# Nanobody substitutions against a halobacterial output domain-containing protein

Target, a halobacterial output domain-containing protein from Natrialbaceae: MANGGDTADTSIRTATSQAVVEAVATAEGIPPAELCPPEYEPLHDVIDPEALDALFAPRSHGGPRPGGTVTFTYCGYDVTVETDGTVRLE

Starting nanobody, numbered sequentially along the chain: QVQLQESGGGLVQAGGSLRLSCAASGSIFSNNAMGWYRQAPGKQREFVAISIGRGTAIAGSVKGRFTISRDNAKNTVYLQMNSLEPEDTAVYYCNVFRSSRDYWGQGTQVTVSA

A model of the two together, with the target as the first chain:
């Protein structure tokens, strides 16, 4: 089912890597499930999703690493992940 | 097992530049996070810059002055540090994140004099 917004299970439990996929899918106008090969490169070819998630892990895990942003190009977008975990596309 | 060897630290005048290198030995993939943290006296270790896959993460306090780069053929990450300020004085630690674990180097001292 295509879904342009979050359900009740929300932002605290959304991994940063998933938030990136969802932002790009929204920008492409497709469901996240359709953001897949061969039409779209998978995120793991661009950036290690586990490492990305660990950079922004919740405070109970020791919190996100201090004071920085992550930038990379994915599916033709310049992706910026802000210190608070907010994903911005250009 | 991952071992990290840092080099390039030293004493430099304010406004100067240094280039740090960190070579990793062991099994490292190009999409693993490699980068730099620093710890000034009396402060907690803080993130500086990380190369992660085809992306980079950089701390706001050094953005525009420090640039991270990576040579995957050599499993080496570099930190180009320009426009150094006394506040950049710290021990700089190389870090690799692999298989849900952090690996740390022994650190290299960077001292910036006025």

Every structure and binding outcome here came from prediction, and nothing was measured.

## CDR2 and the target's T69–T73 strand

In the presence of I58H, predicted binding appeared diminished. The binder's I58 had made a backbone-to-backbone hydrogen bond with target T69, but the mutant could not be placed reliably. Histidine can make the same bond, so the side chain was presumably responsible.

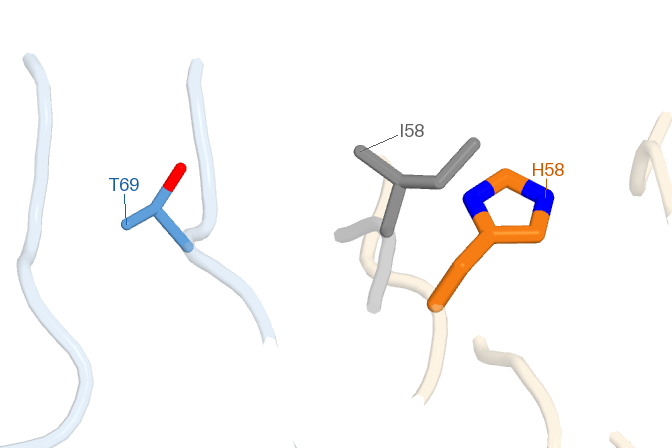
I58H beside target T69, with the old side chain gray, the new one orange and target residues blue. Each close-up shows one of several predicted models, with close polar atoms joined by dashes; the discussion ignores those that don't recur across predictions.

Relative to the baseline, I52F+R54N made the modelled interaction stronger, and both were kept. In CDR2, I52 had packed against target I47 and L55, whereas F52 reached I47, L52 and V70. N54 gave up arginine's salt bridge with target E41, kept the backbone bond to V46 and added a hydrogen bond to the T73 backbone. Either substitution could have supplied the gain.

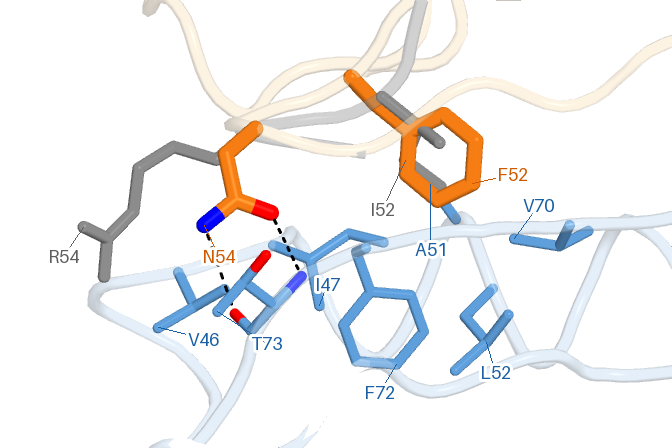
I52F+R54N among target V46, I47, L52, V70 and T73.

T56Q+D102E seemed to leave predicted affinity lower. Q56 retained threonine's backbone bond to target T71, and CDR3 position 102 had no steady contact either way. The binder's framework F47 lost its packing against target G67 and G68. Threonine favors strands more than glutamine does, which may have mattered, but the contacts gave no clear cause.

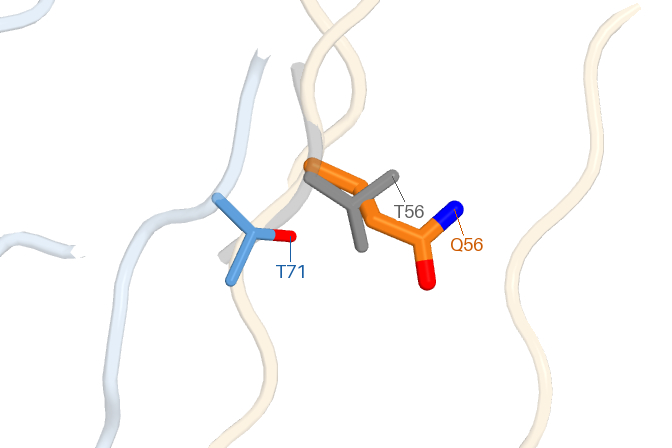
T56Q beside target T71.

## The target surface around D48 and L55

N32D+I50N+D102G worsened computed binding sharply, leaving no dependable pose. N32 in CDR1 had grazed target D48, I50 in CDR2 had grazed L55, and D102 had no steady partner. An aspartate near D48 could be repelled, and asparagine is a poor neighbor for leucine, but neither explanation was tested separately.

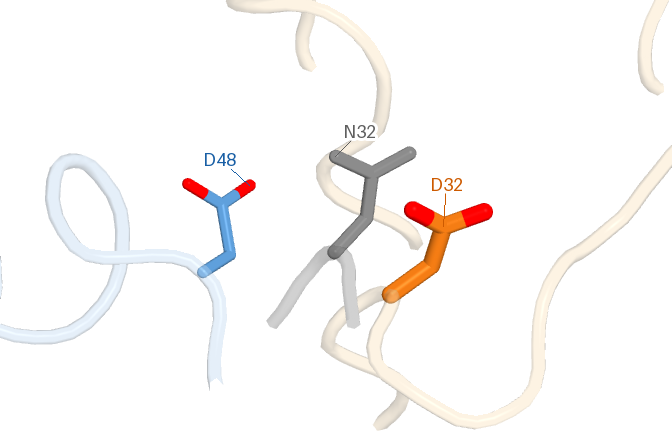
N32D beside target D48.

After A57G, the binder showed a gain in predicted affinity, and this mutant became the baseline. A57 in CDR2 had packed against target V70, while glycine only brushed T69 and V70. Lost packing does not explain a gain, though removing the methyl group may have let the neighboring backbone settle more comfortably against the target strand.

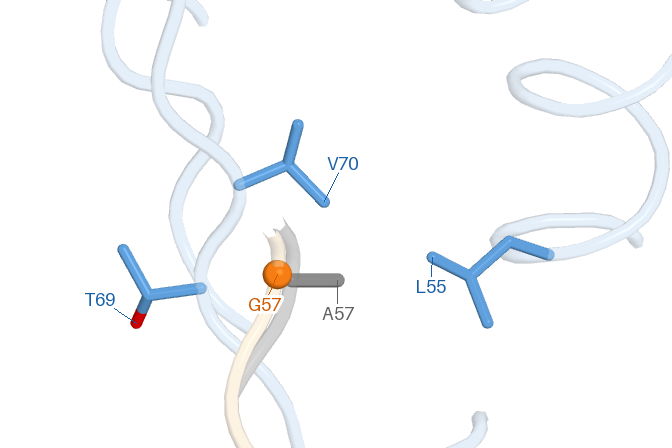
A57G with target L55, T69 and V70.

## Contacts near target V46 and T73

Judged against the baseline, N54R+T56I+F97Y conferred diminished binding in the model. R54 regained the salt bridge with target E41 but lost asparagine's hydrogen bond and packing with T73. I56 kept the backbone bond to T71, and Y97 in CDR3 lay against target E50, A51 and A54 as phenylalanine had.

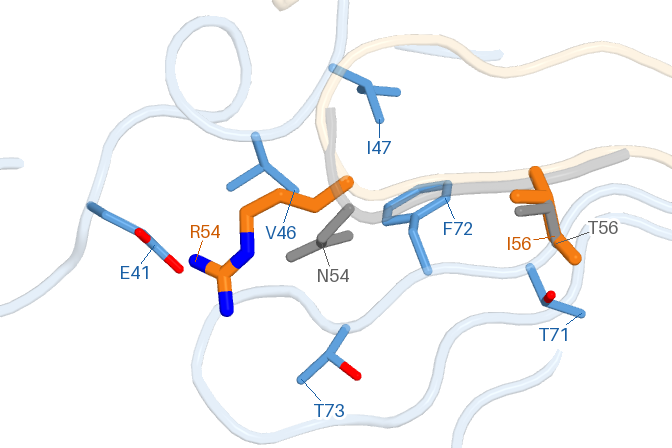
N54R+T56I with target E41, V46, T71 and T73.

With N54R alone, predicted binding also appeared diminished. Arginine again paired with target E41 and kept the V46 backbone bond, while the T73 contacts disappeared. This isolated a preference for asparagine. A short side chain bonded to the target backbone was plausibly worth more than a flexible one in a salt bridge that competes with water.

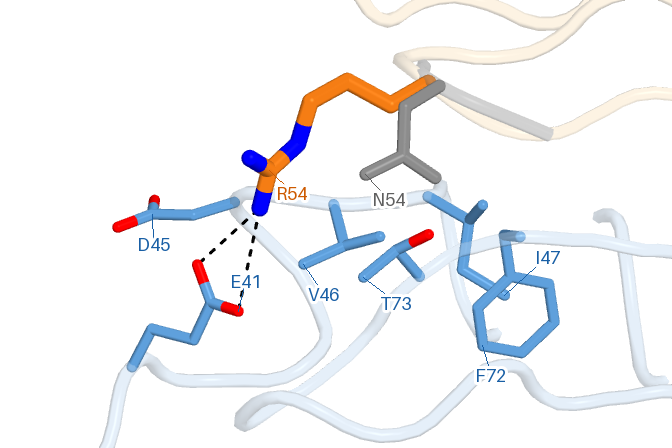
N54R with target E41, V46 and T73.

## The hydrophobic patch at target I47, L52 and V70

Relative to the baseline, F52A+I58L made the computed interaction weaker. F52 had covered target I47, L52 and V70, but alanine reached only I47. L58 preserved the backbone bond to T69. Reduced hydrophobic burial at 52 was the likelier cause, although leucine may have contributed.

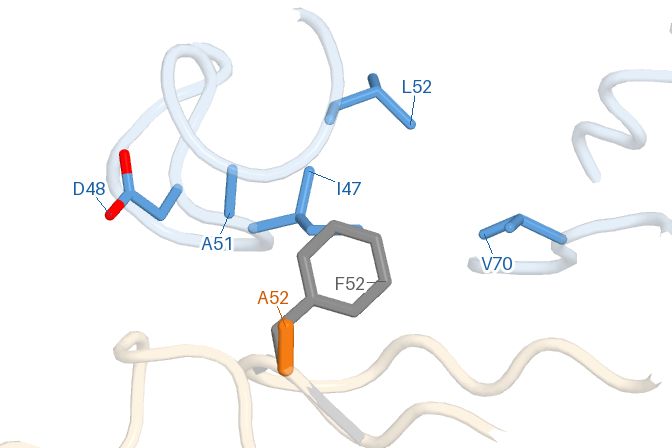
F52A facing target I47, L52 and V70.

N32Q+G57L appeared to leave predicted affinity far lower. Q32 grazed target D48 just as asparagine had. Where glycine had made little contact, L57 pressed against target L55, G68, T69 and V70, and the binder's F47 lost its contact with L55. Despite some added contacts elsewhere, leucine probably crowded a tight spot.

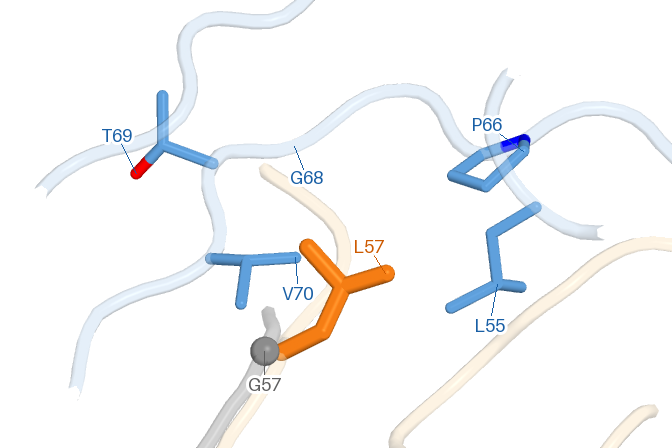
G57L among target L55, G68, T69 and V70.

G57I on its own also worsened modelled binding greatly. The binder adopted a different pose, with I57 against target I47, A51 and L52 instead of near T69 and V70. This suggested that the original arrangement had no room for a bulky side chain there.

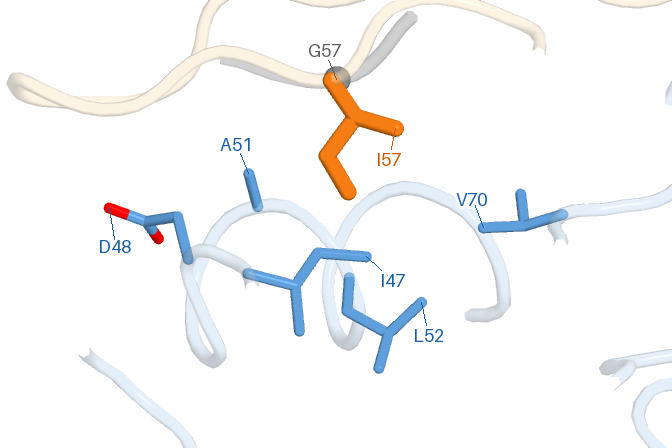
G57I near target I47, A51 and L52, with the old binder overlaid on the new pose.

After F52I+I58Y+D102E, the binder gained predicted affinity, and all three were carried forward. The restored I52 kept the contacts with target I47 and L52 and exchanged V70 for A51. Y58 retained the T69 backbone bond, E102 still had no steady partner, and the binder's N31 lost contacts with target I47 and D48. These changes did not explain the gain or single out a substitution.

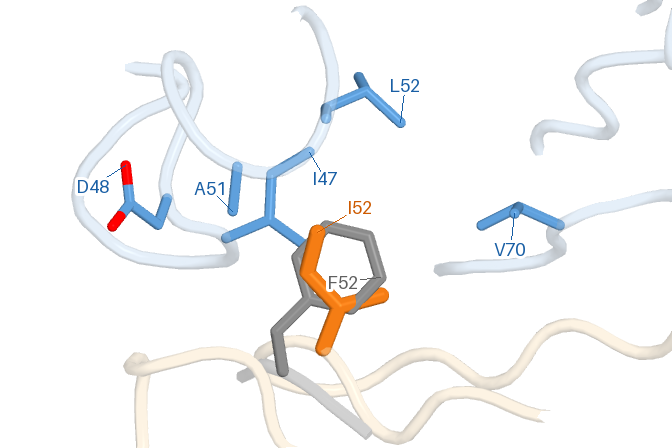
F52I with target I47, A51, L52 and V70.

## The strand edge and the target's R59–G68 loop

Judged against the baseline, N54S+G57A+Y58I conferred much poorer predicted binding, with no trustworthy pose. N54 had bonded to target V46 and T73, G57 had brushed T69 and V70, and Y58 had bonded to T69. Serine may have been too short to reach T73, and G57A undid an earlier gain, but the effects could not be separated.

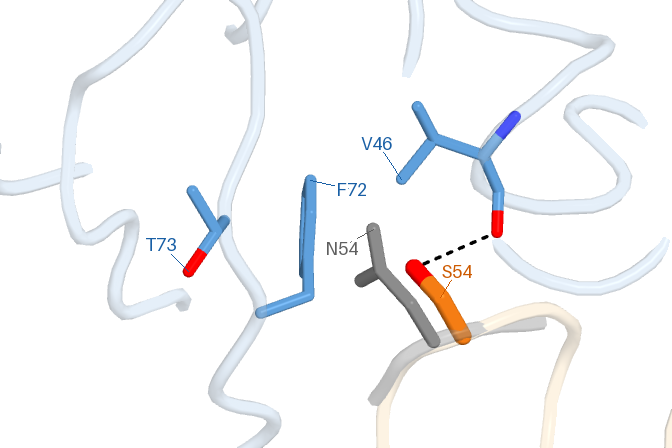
N54S with target V46, F72 and T73.

In the presence of A59T, computed binding appeared enhanced, and the substitution was kept. A59 in CDR2 had only skimmed target G67 and G68, whereas threonine hydrogen-bonded to the R65 backbone. The binder's F47 moved its packing from target P66 to G63 and P64, and its Y37 picked up target H61. The new hydroxyl plausibly helped hold this glycine-rich loop against the framework.

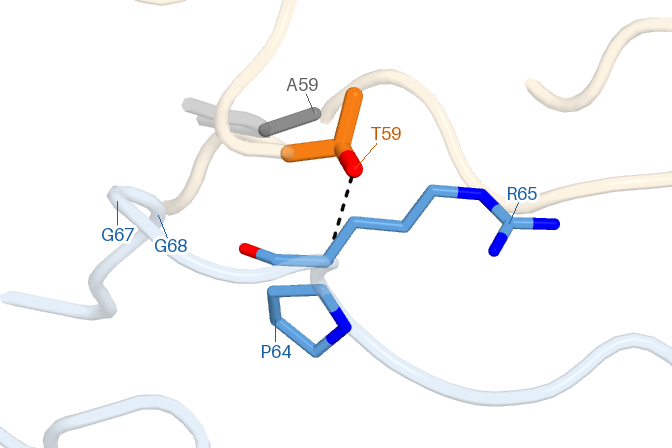
A59T with target P64, R65, G67 and G68.

Relative to the baseline, T56Y made the predicted interaction neither appreciably stronger nor weaker, so threonine stayed. Both residues made the same backbone bond with target T71. Tyrosine also suits strands, and its ring gained no contact, suggesting that this position worked mainly through its backbone.

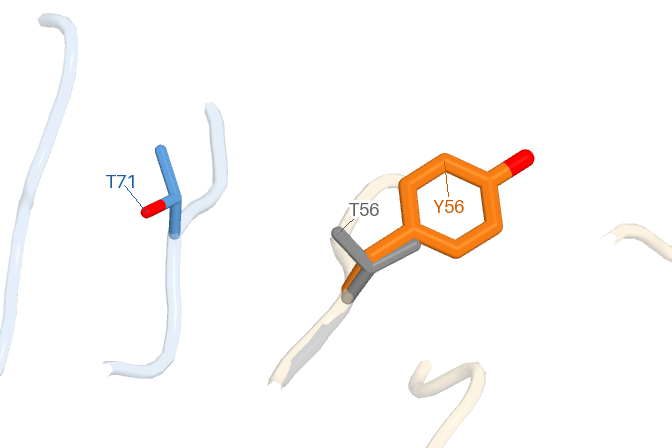
T56Y beside target T71.

## CDR2 together with CDR3

N54R+G57A+E102D seemed to leave modelled affinity much lower, and no reliable pose emerged. In the baseline, N54 bonded to target V46 and T73, G57 sat lightly against T69 and V70, and E102 now formed a salt bridge with target R59. Arginine at 54 and alanine at 57 had each been disfavored individually, and the shorter aspartate may have added to the cost.

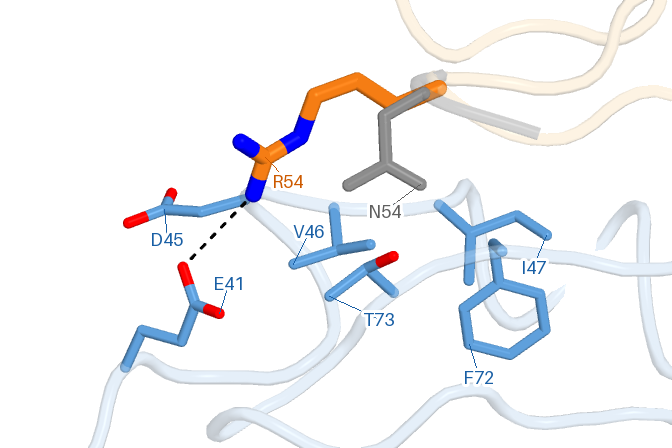
N54R with target E41, V46 and T73.

I50F+T56Y+S100G worsened predicted binding severely. F50 still packed against target L55, Y56 kept the T71 bond, and G100 in CDR3 used its backbone to bond to target E50, serine's former partner. The binder's Y37 lost target H61, and its F47 shifted from G63 and P64 to P66 and G68. Since T56Y alone had been about neutral, suspicion fell on a bulkier F50 displacing the loop or a more flexible G100.

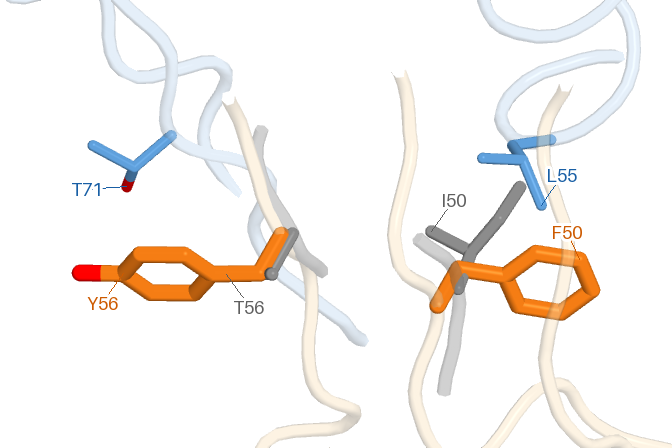
I50F+T56Y with target L55 and T71.

## The whole interface

The best design was the baseline reached with A59T, carrying R54N+A57G+I58Y+A59T+D102E. It had a confidently modelled interface and was predicted to bind far better than the starting nanobody.

Final sequence: QVQLQESGGGLVQAGGSLRLSCAASGSIFSNNAMGWYRQAPGKQREFVAISIGNGTGYTGSVKGRFTISRDNAKNTVYLQMNSLEPEDTAVYYCNVFRSSREYWGQGTQVTVSA

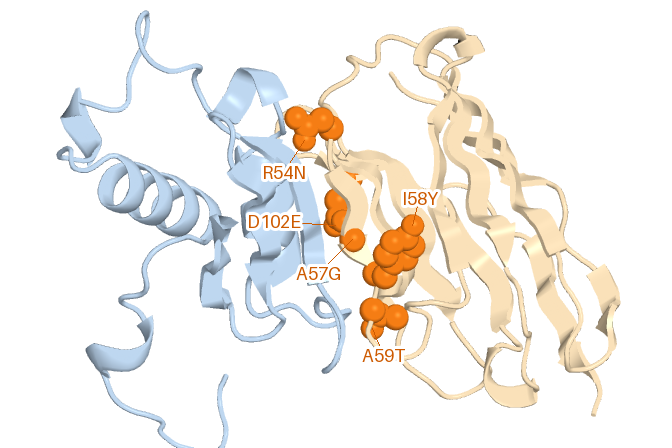
The final complex, with the target pale blue, the binder pale orange and side chains that differ from the start as orange spheres.

The predictions favored a CDR2 lying along the target strand, with binder positions 56 and 58 making backbone bonds to T71 and T69. Threonine or tyrosine served at 56, and tyrosine at 58 came with a gain, though only in combination. The clearest preferences were asparagine at 54 for the T73 backbone, glycine at 57 and threonine at 59 for the R65 backbone.

Around these, the favored design placed a sizeable hydrophobic residue at 52, on target I47, A51 and L52, with binder I50 and F47 on target L55. Its F97 and S100 met the helix at target E50. Binder Y37, R45 and W104 packed against target H61, while binder E46 and E102 paired with target R65 and R59. None of these supporting contacts was tested in isolation.

The predictions argued against bulk at 57, arginine at 54 and histidine at 58. Less certainly, because they came with other substitutions, they also disfavored alanine at 52 and asparagine or phenylalanine at 50.